# An antibody Fv against ribosomal protein bS6

The target was small ribosomal subunit protein bS6 from Nitratiruptor sp.

Target sequence: MRHYETLFVLKPTLTDEESKAKFEFIKEVIQNNGGEIVATEDLGVRKLAYPIQKFERGHYYIIYFTAPSHTVLELERIYRITEDVIRFLTIKYETKKDISAWEKMVERAKKLSGQTNSEAKEEANENV

Starting Fv, numbered sequentially along each chain: VH: EVQLVESGGGLVQPGGSLRLSCAASGFTFSDFTMNWVRQAPGKGLEWVGEIFSKSSSYTTHYAESVKGRFTISRDDSKNSLYLQMNSLKTEDTAVYYCARFSYGPGGGANPNDYIAPWGQGTTVTVSS VL: DIVMTQTPLSLSVTPGQPASISCKSSQSFSPALAILHLNWVLQKPGQSPQRLIYELTKRDSGVPDRFSGSGSGTDFTLKISRVEAEDVGVYYCMQSLDPPTFGQGTKLEIK

Predicted complex (target, then binder):
Amino acid sequence: MRHYETLFVLKPTLTDEESKAKFEFIKEVIQNNGGEIVATEDLGVRKLAYPIQKFERGHYYIIYFTAPSHTVLELERIYRITEDVIRFLTIKYETKKDISAWEKMVERAKKLSGQTNSEAKEEANENV
Amino acid sequence: EVQLVESGGGLVQPGGSLRLSCAASGFTFSDFTMNWVRQAPGKGLEWVGEIFSKSSSYTTHYAESVKGRFTISRDDSKNSLYLQMNSLKTEDTAVYYCARFSYGPGGGANPNDYIAPWGQGTTVTVSS
Amino acid sequence: DIVMTQTPLSLSVTPGQPASISCKSSQSFSPALAILHLNWVLQKPGQSPQRLIYELTKRDSGVPDRFSGSGSGTDFTLKISRVEAEDVGVYYCMQSLDPPTFGQGTKLEIK
Repeated sequence: MRHYETLFVLKPTLTDEESKAKFEFIKEVIQNNGGEIVATEDLGVRKLAYPIQKFERGHYYIIYFTAPSHTVLELERIYRITEDVIRFLTIKYETKKDISAWEKMVERAKKLSGQTNSEAKEEANENV
Repeated sequence: EVQLVESGGGLVQPGGSLRLSCAASGFTFSDFTMNWVRQAPGKGLEWVGEIFSKSSSYTTHYAESVKGRFTISRDDSKNSLYLQMNSLKTEDTAVYYCARFSYGPGGGANPNDYIAPWGQGTTVTVSS
Repeated sequence: DIVMTQTPLSLSVTPGQPASISCKSSQSFSPALAILHLNWVLQKPGQSPQRLIYELTKRDSGVPDRFSGSGSGTDFTLKISRVEAEDVGVYYCMQSLDPPTFGQGTKLEIK
């Protein structure tokens, strides 16, 4: 099991509902191929660094997951055949320093999407 | 050869107006987001705003410092970018550059699409 | 807006020696976002700005291999392995995600 980050960008012309459906589909591809989703980020519609298919904006998602390496092969195959995915980039975290950085990114992503039981317990202790 | 040439700078009193132009050549102007960036005397670079390509409906965005006072427009038939500056303040004194942000890896096949050209700049002085 | 903070603001280097410029962002970039959106710009004396590094680590056309970019999270670095006289100027880090912002600049001078 290796530590990964995958970023993908959807066409900005998708509705919110369509974008969410594609996001859930990508998560299922990871899960059905031996991966475990650890955290996610929905960054919304953002400017692209350069135009892709003449789109200048796209809907950015990030998924932090652990998986065997063959999961990434299938994930990237799916990206290439999925028309609504206009950009993708997958990062492998290998060293102890890299994995520590990955864990910090995961913690930040979980905090932004909601609180954990650890944070709720920690805040209660501060009142003591 | 890719070139951007700014013009229209000059001396203007506070509260006045000025219109800058940027003539583009050597690339398909209509395909690219264009930007204005300024540099106050002895200071660093400050992004002023952008205008997207025709395919993104010429959408504009502005730095908070100029929002409501500056207007970016373009005329793709003339390969020209414009900055209309109204209600000028002494803080707007700067050299104004037009710039094209480049394609990243995997962009178009034209080598000129990968350079990030900046113009020579035109000087705006706002003083009484 | 994402604030980019550079240190040092001025750097004086003996020719042939290394130099390092730090840039810190007010918001964290994942490695993928940093690769997509982190750039360095050089403004030589009396010249317009020109891009030096794009996509975090990639040298623009004509940029010598003594220049390298790196970083993740909030911390980004431009290194020059052996400074030469032609390297004088002001170096800016820049992020292009939301909306584009520059660091304050680092002036590199030769001792």

Nothing here was measured experimentally; structures and binding effects alike are computational predictions.

## 1. VH S56N

The model suggested that VH S56N enhanced recognition of the target over the starting design. In CDR-H2, the serine had rested against target E56. Asparagine kept that contact and hydrogen-bonded to the backbone of target K54 and E56, although VH S55 lost its own bond to the K54 backbone. The longer amide probably suited the exposed main chain of this loop. This variant became the reference.

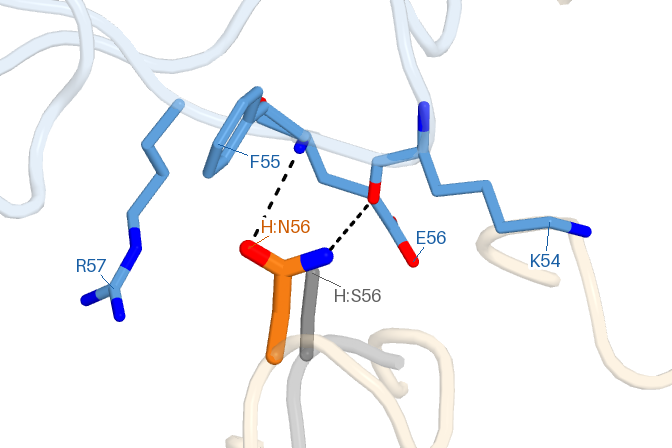
VH S56N beside target K54, F55, E56 and R57, with the old side chain gray, the new one orange and target residues blue. In every panel, a dashed line is a polar contact in that particular model; a bond that most other predictions lack is treated as absent in the text.

## 2. VL S96G

The VL S96G variant's predicted affinity decreased. This CDR-L3 serine had only grazed target K47 and A49, and glycine still grazed K47, so little changed locally. Farther away, some contacts formed while others disappeared, including the salt bridge from VH D31 to target K54. The cost may therefore have been indirect. The reference kept its serine.

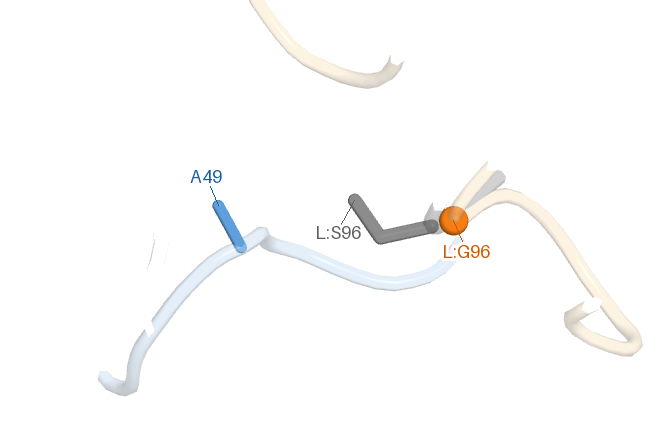
VL S96G with target A49.

## 3. VL L97F

The prediction placed VL L97F below the reference. Leucine and phenylalanine both lay against target R46, so the larger ring found no new partner for CDR-L3. VH contacts shifted, with VH E50 no longer packing against target K47, but the mixed gains and losses offered no clear explanation. The variant was set aside.

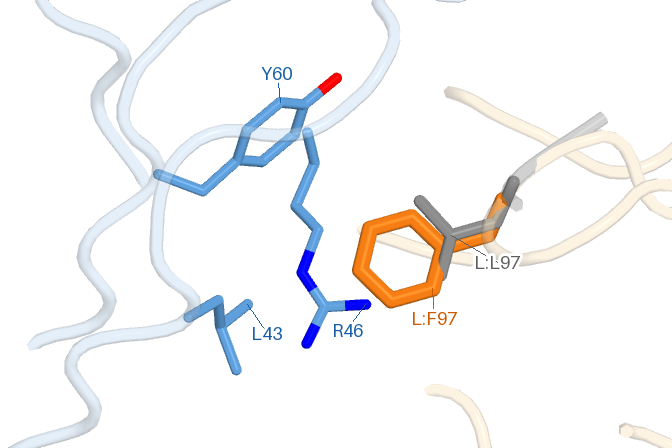
VL L97F with target L43, R46 and Y60.

## 4. VL S28D

Following VL S28D, the complex showed essentially unchanged predicted binding. The CDR-L1 serine had skimmed target M105 and R108, both helical residues. Aspartate settled against them and formed a salt bridge with R108. The charges were complementary, but the cost of desolvating them may have cancelled the benefit. The substitution was not kept.

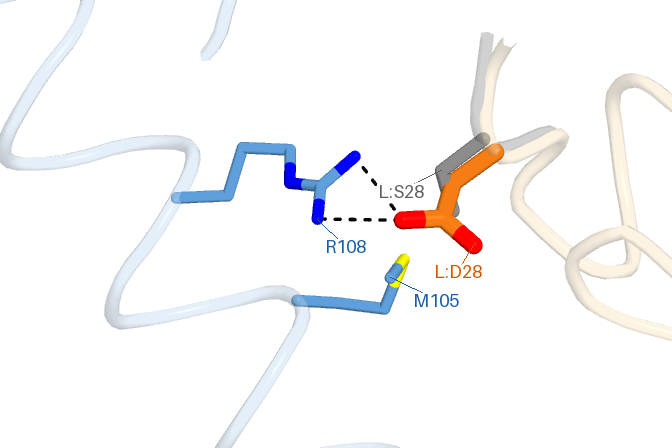
VL S28D with target M105 and R108.

## 5. VH N110S, VL P31K and VL L97F

With VH N110S, VL P31K and VL L97F together, computed affinity increased relative to the reference. In CDR-L1, VL K31 preserved proline's contacts with target I91 and Y93 and added a main-chain hydrogen bond to target E5, as did neighboring VL A32. Unlike proline, lysine has a backbone NH to donate, which may have mattered more than its charge.

VL F97 now reached target Y60 as well as R46, while VH position 110 in CDR-H3 had no stable target contact before or after. Since VL L97F alone had been unfavorable, context seemed important, but no single substitution could be credited. All three entered the new reference.

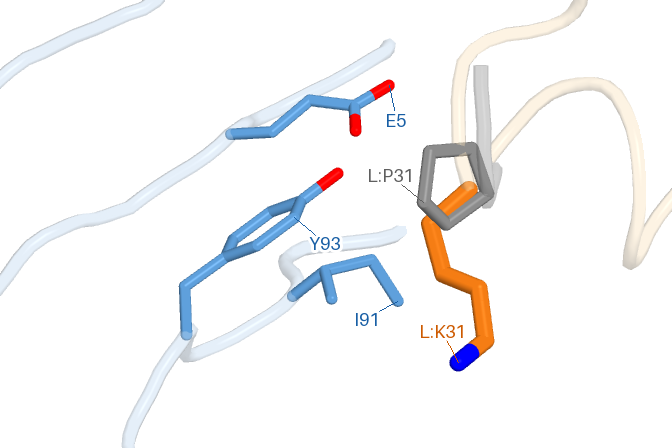
VL P31K with target E5, I91 and Y93.

## 6. VH G104Y, VH P111E and VL S96G

My read of the prediction for VH G104Y, VH P111E and VL S96G was that they probably made no real difference. In CDR-H3, VH G104 had brushed target Y50, whereas tyrosine lay against Y50 and R87 and hydrogen-bonded to the latter. VH position 111 still had no steady partner, and VL position 96 traded a marginal contact with target A49 for one with K47. The tyrosine might have offset VL S96G, which was unfavorable alone, but the effects could not be separated. None was carried forward.

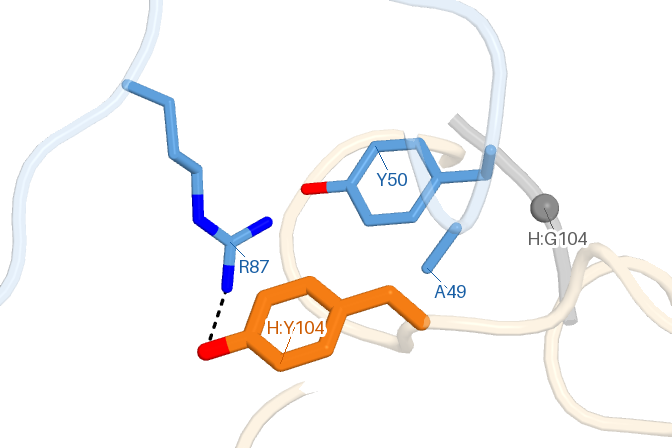
VH G104Y with target A49, Y50 and R87, the old binder superimposed on the new pose.

## 7. VH I115V

The model suggested that VH I115V did not appreciably affect recognition. Neither side chain made lasting contact with the target from this CDR-H3 position, which probably explained why losing a methyl group was tolerated despite some contact changes elsewhere. The reference stood.

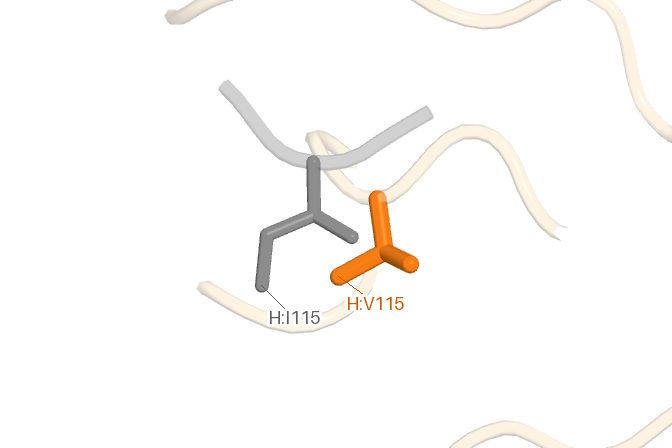
VH I115V, with no target residue near enough to draw.

## 8. VL H37G

The VL H37G variant's predicted affinity was maintained. The CDR-L1 histidine had leaned on target A49 and hydrogen-bonded to target Y60; glycine retained only a glancing contact with A49. New interactions with target Y50, a hydrogen bond from VL E55 and packing from VH P105, may have compensated. Histidine stayed in the reference.

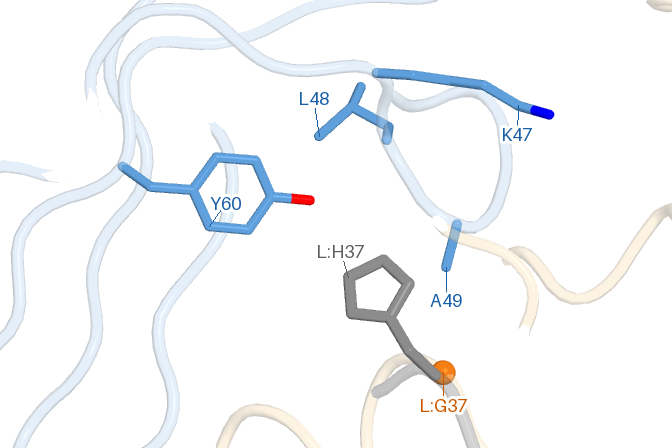
VL H37G with target K47, L48, A49 and Y60.

## 9. VH F32S

The calculation put VH F32S about level with the reference. The CDR-H1 ring had sat against target P51, while serine merely brushed target E56. The ring's contact had come and gone in earlier variants, so it probably contributed little. The substitution was not adopted.

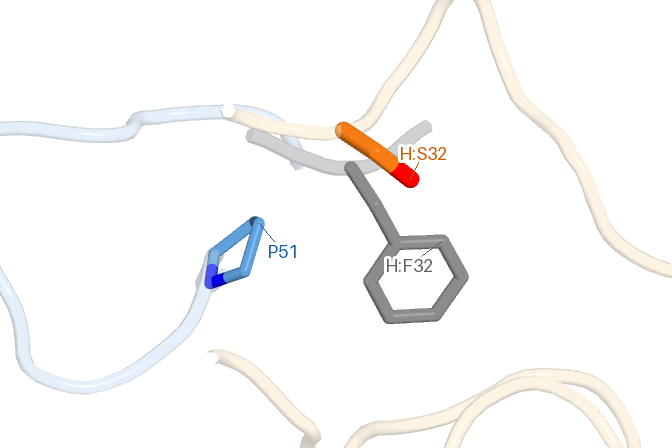
VH F32S with target P51.

## 10. VL L33F

Following VL L33F, the modelled complex showed impaired binding. This CDR-L1 leucine had nestled among target L7, L43, Y60 and I62, a hydrophobic patch on the strands. Phenylalanine reached only L43, and the backbone bonds from VL K31 and VL A32 to target E5 disappeared. The rigid ring was probably too bulky for the site and disturbed the adjacent loop. Leucine was retained.

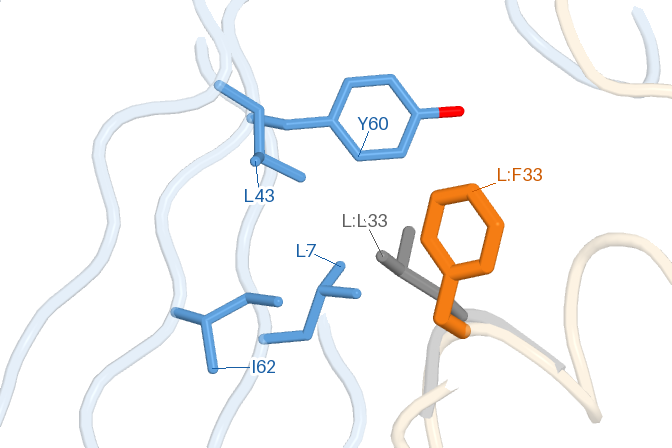
VL L33F with target L7, L43, Y60 and I62.

## 11. VH G104K, VL K31P and VL I35L

With VH G104K, VL K31P and VL I35L, predicted affinity fell far below the reference. VH K104 found no stable partner. Proline at VL 31 lost the backbone bond to target E5 and the contact with I91, lying against Y93 and M105 instead. Also in CDR-L1, VL I35 had sat against target L89, whereas leucine only skimmed L89 and I91. A loosened hold of this loop on the strands was a plausible cause, though no substitution was tested alone. All three were discarded.

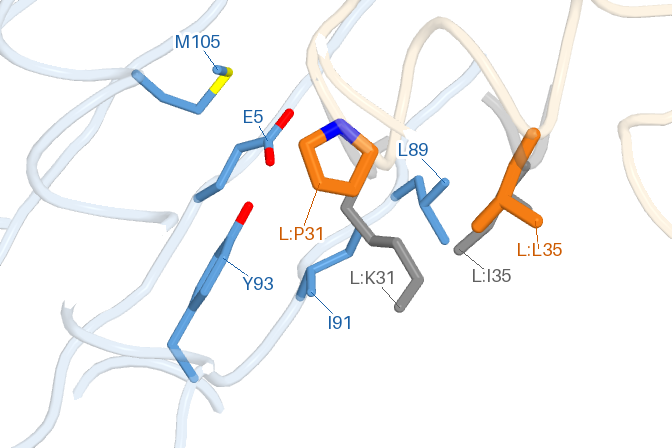
VL K31P and VL I35L with target E5, L89, I91, Y93 and M105.

## 12. VL A32N

I read the prediction for VL A32N as a probable loss in affinity. The CDR-L1 alanine had fitted against target E5, L7 and L89, its backbone bonded to E5. Asparagine kept all this, reached target I91, and added hydrogen bonds to the E5 side chain and the E5 and L89 backbone.

However, VH D31 lost its salt bridge to target K54, and VH F52 and VH N56 lost contacts with target E56. Burying a larger, polar group may have carried a desolvation cost and shifted VH on its loop. The reference kept alanine.

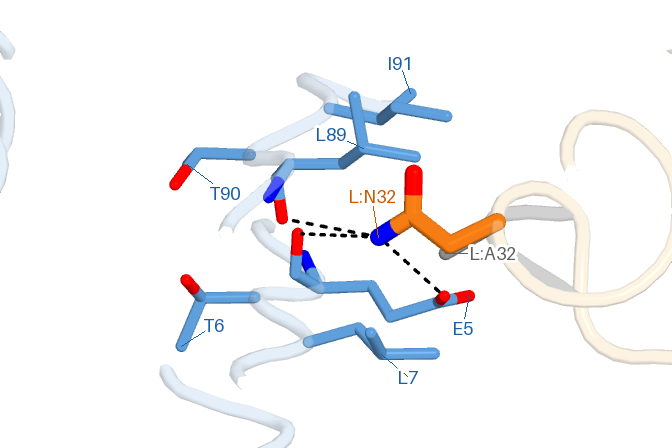
VL A32N with target E5, T6, L7, L89, T90 and I91.

## 13. VH G107P

The model suggested that VH G107P left recognition about the same. The CDR-H3 glycine had made no persistent contact, while proline rested against target Y50. Proline often pairs well with aromatic rings, but VH E50 and VH F52 lost packing against target K47, perhaps balancing the gain. The reference was unchanged.

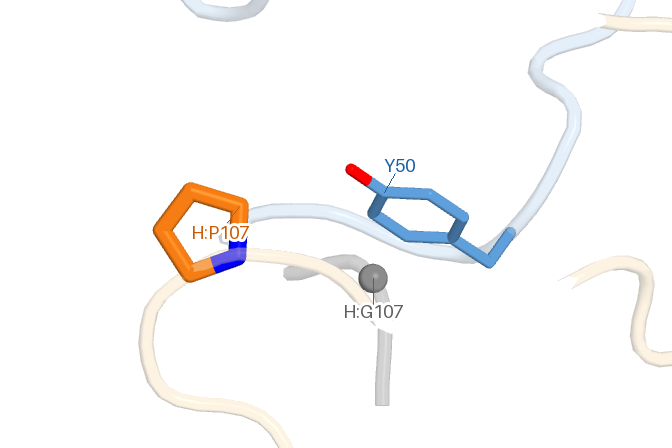
VH G107P with target Y50, the old binder superimposed on the new pose.

## 14. VL P100T

The VL P100T variant's predicted affinity increased. In CDR-L3, proline had scarcely reached target K47; threonine hydrogen-bonded to it, with no contacts gained or lost elsewhere. Giving this lysine another polar partner without disturbing the interface probably accounted for the gain. The substitution was kept.

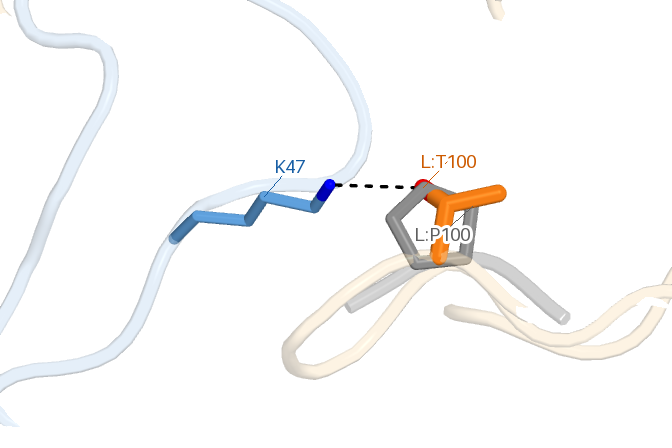
VL P100T with target K47.

## The resulting design

Variant 14 was the best overall, carrying VH S56N, VH N110S, VL P31K, VL L97F and VL P100T. It was predicted to bind far better than the starting Fv, with a confidently modelled interface.

Final sequence: VH: EVQLVESGGGLVQPGGSLRLSCAASGFTFSDFTMNWVRQAPGKGLEWVGEIFSKSNSYTTHYAESVKGRFTISRDDSKNSLYLQMNSLKTEDTAVYYCARFSYGPGGGASPNDYIAPWGQGTTVTVSS VL: DIVMTQTPLSLSVTPGQPASISCKSSQSFSKALAILHLNWVLQKPGQSPQRLIYELTKRDSGVPDRFSGSGSGTDFTLKISRVEAEDVGVYYCMQSFDPTTFGQGTKLEIK

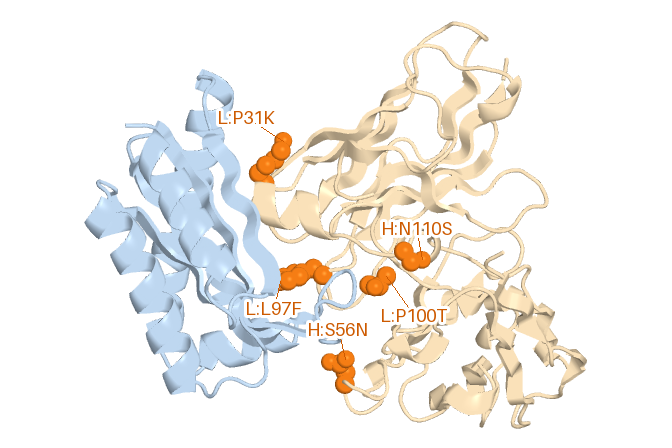
The whole final complex, with the target pale blue, the binder pale orange and side chains that differ from the start as orange spheres.

## What the target wants from a binder

On the target's strands, the predictions favored a closely fitting CDR-L1: small VL A32 and aliphatic VL L33, I35 and L36 over target L7, L43, Y60 and L89. They also appeared to favor a non-proline residue at VL 31, with its backbone free to bond to target E5.

Around the target's loop, they favored polar partners: an amide at VH 56 for the K54 and E56 backbone, and threonine at VL 100 for K47. Acidic VH D31, VH E50 and VL D98 paired with target K54, K47 and R46, respectively, while aromatic VH F52 and VH Y103 supplied packing, although none of these was varied.

The predictions argued against extra bulk at VL 32 or VL 33, and against glycine at VL 96 on its own. New local contacts generally brought no predicted benefit when established ones were lost elsewhere.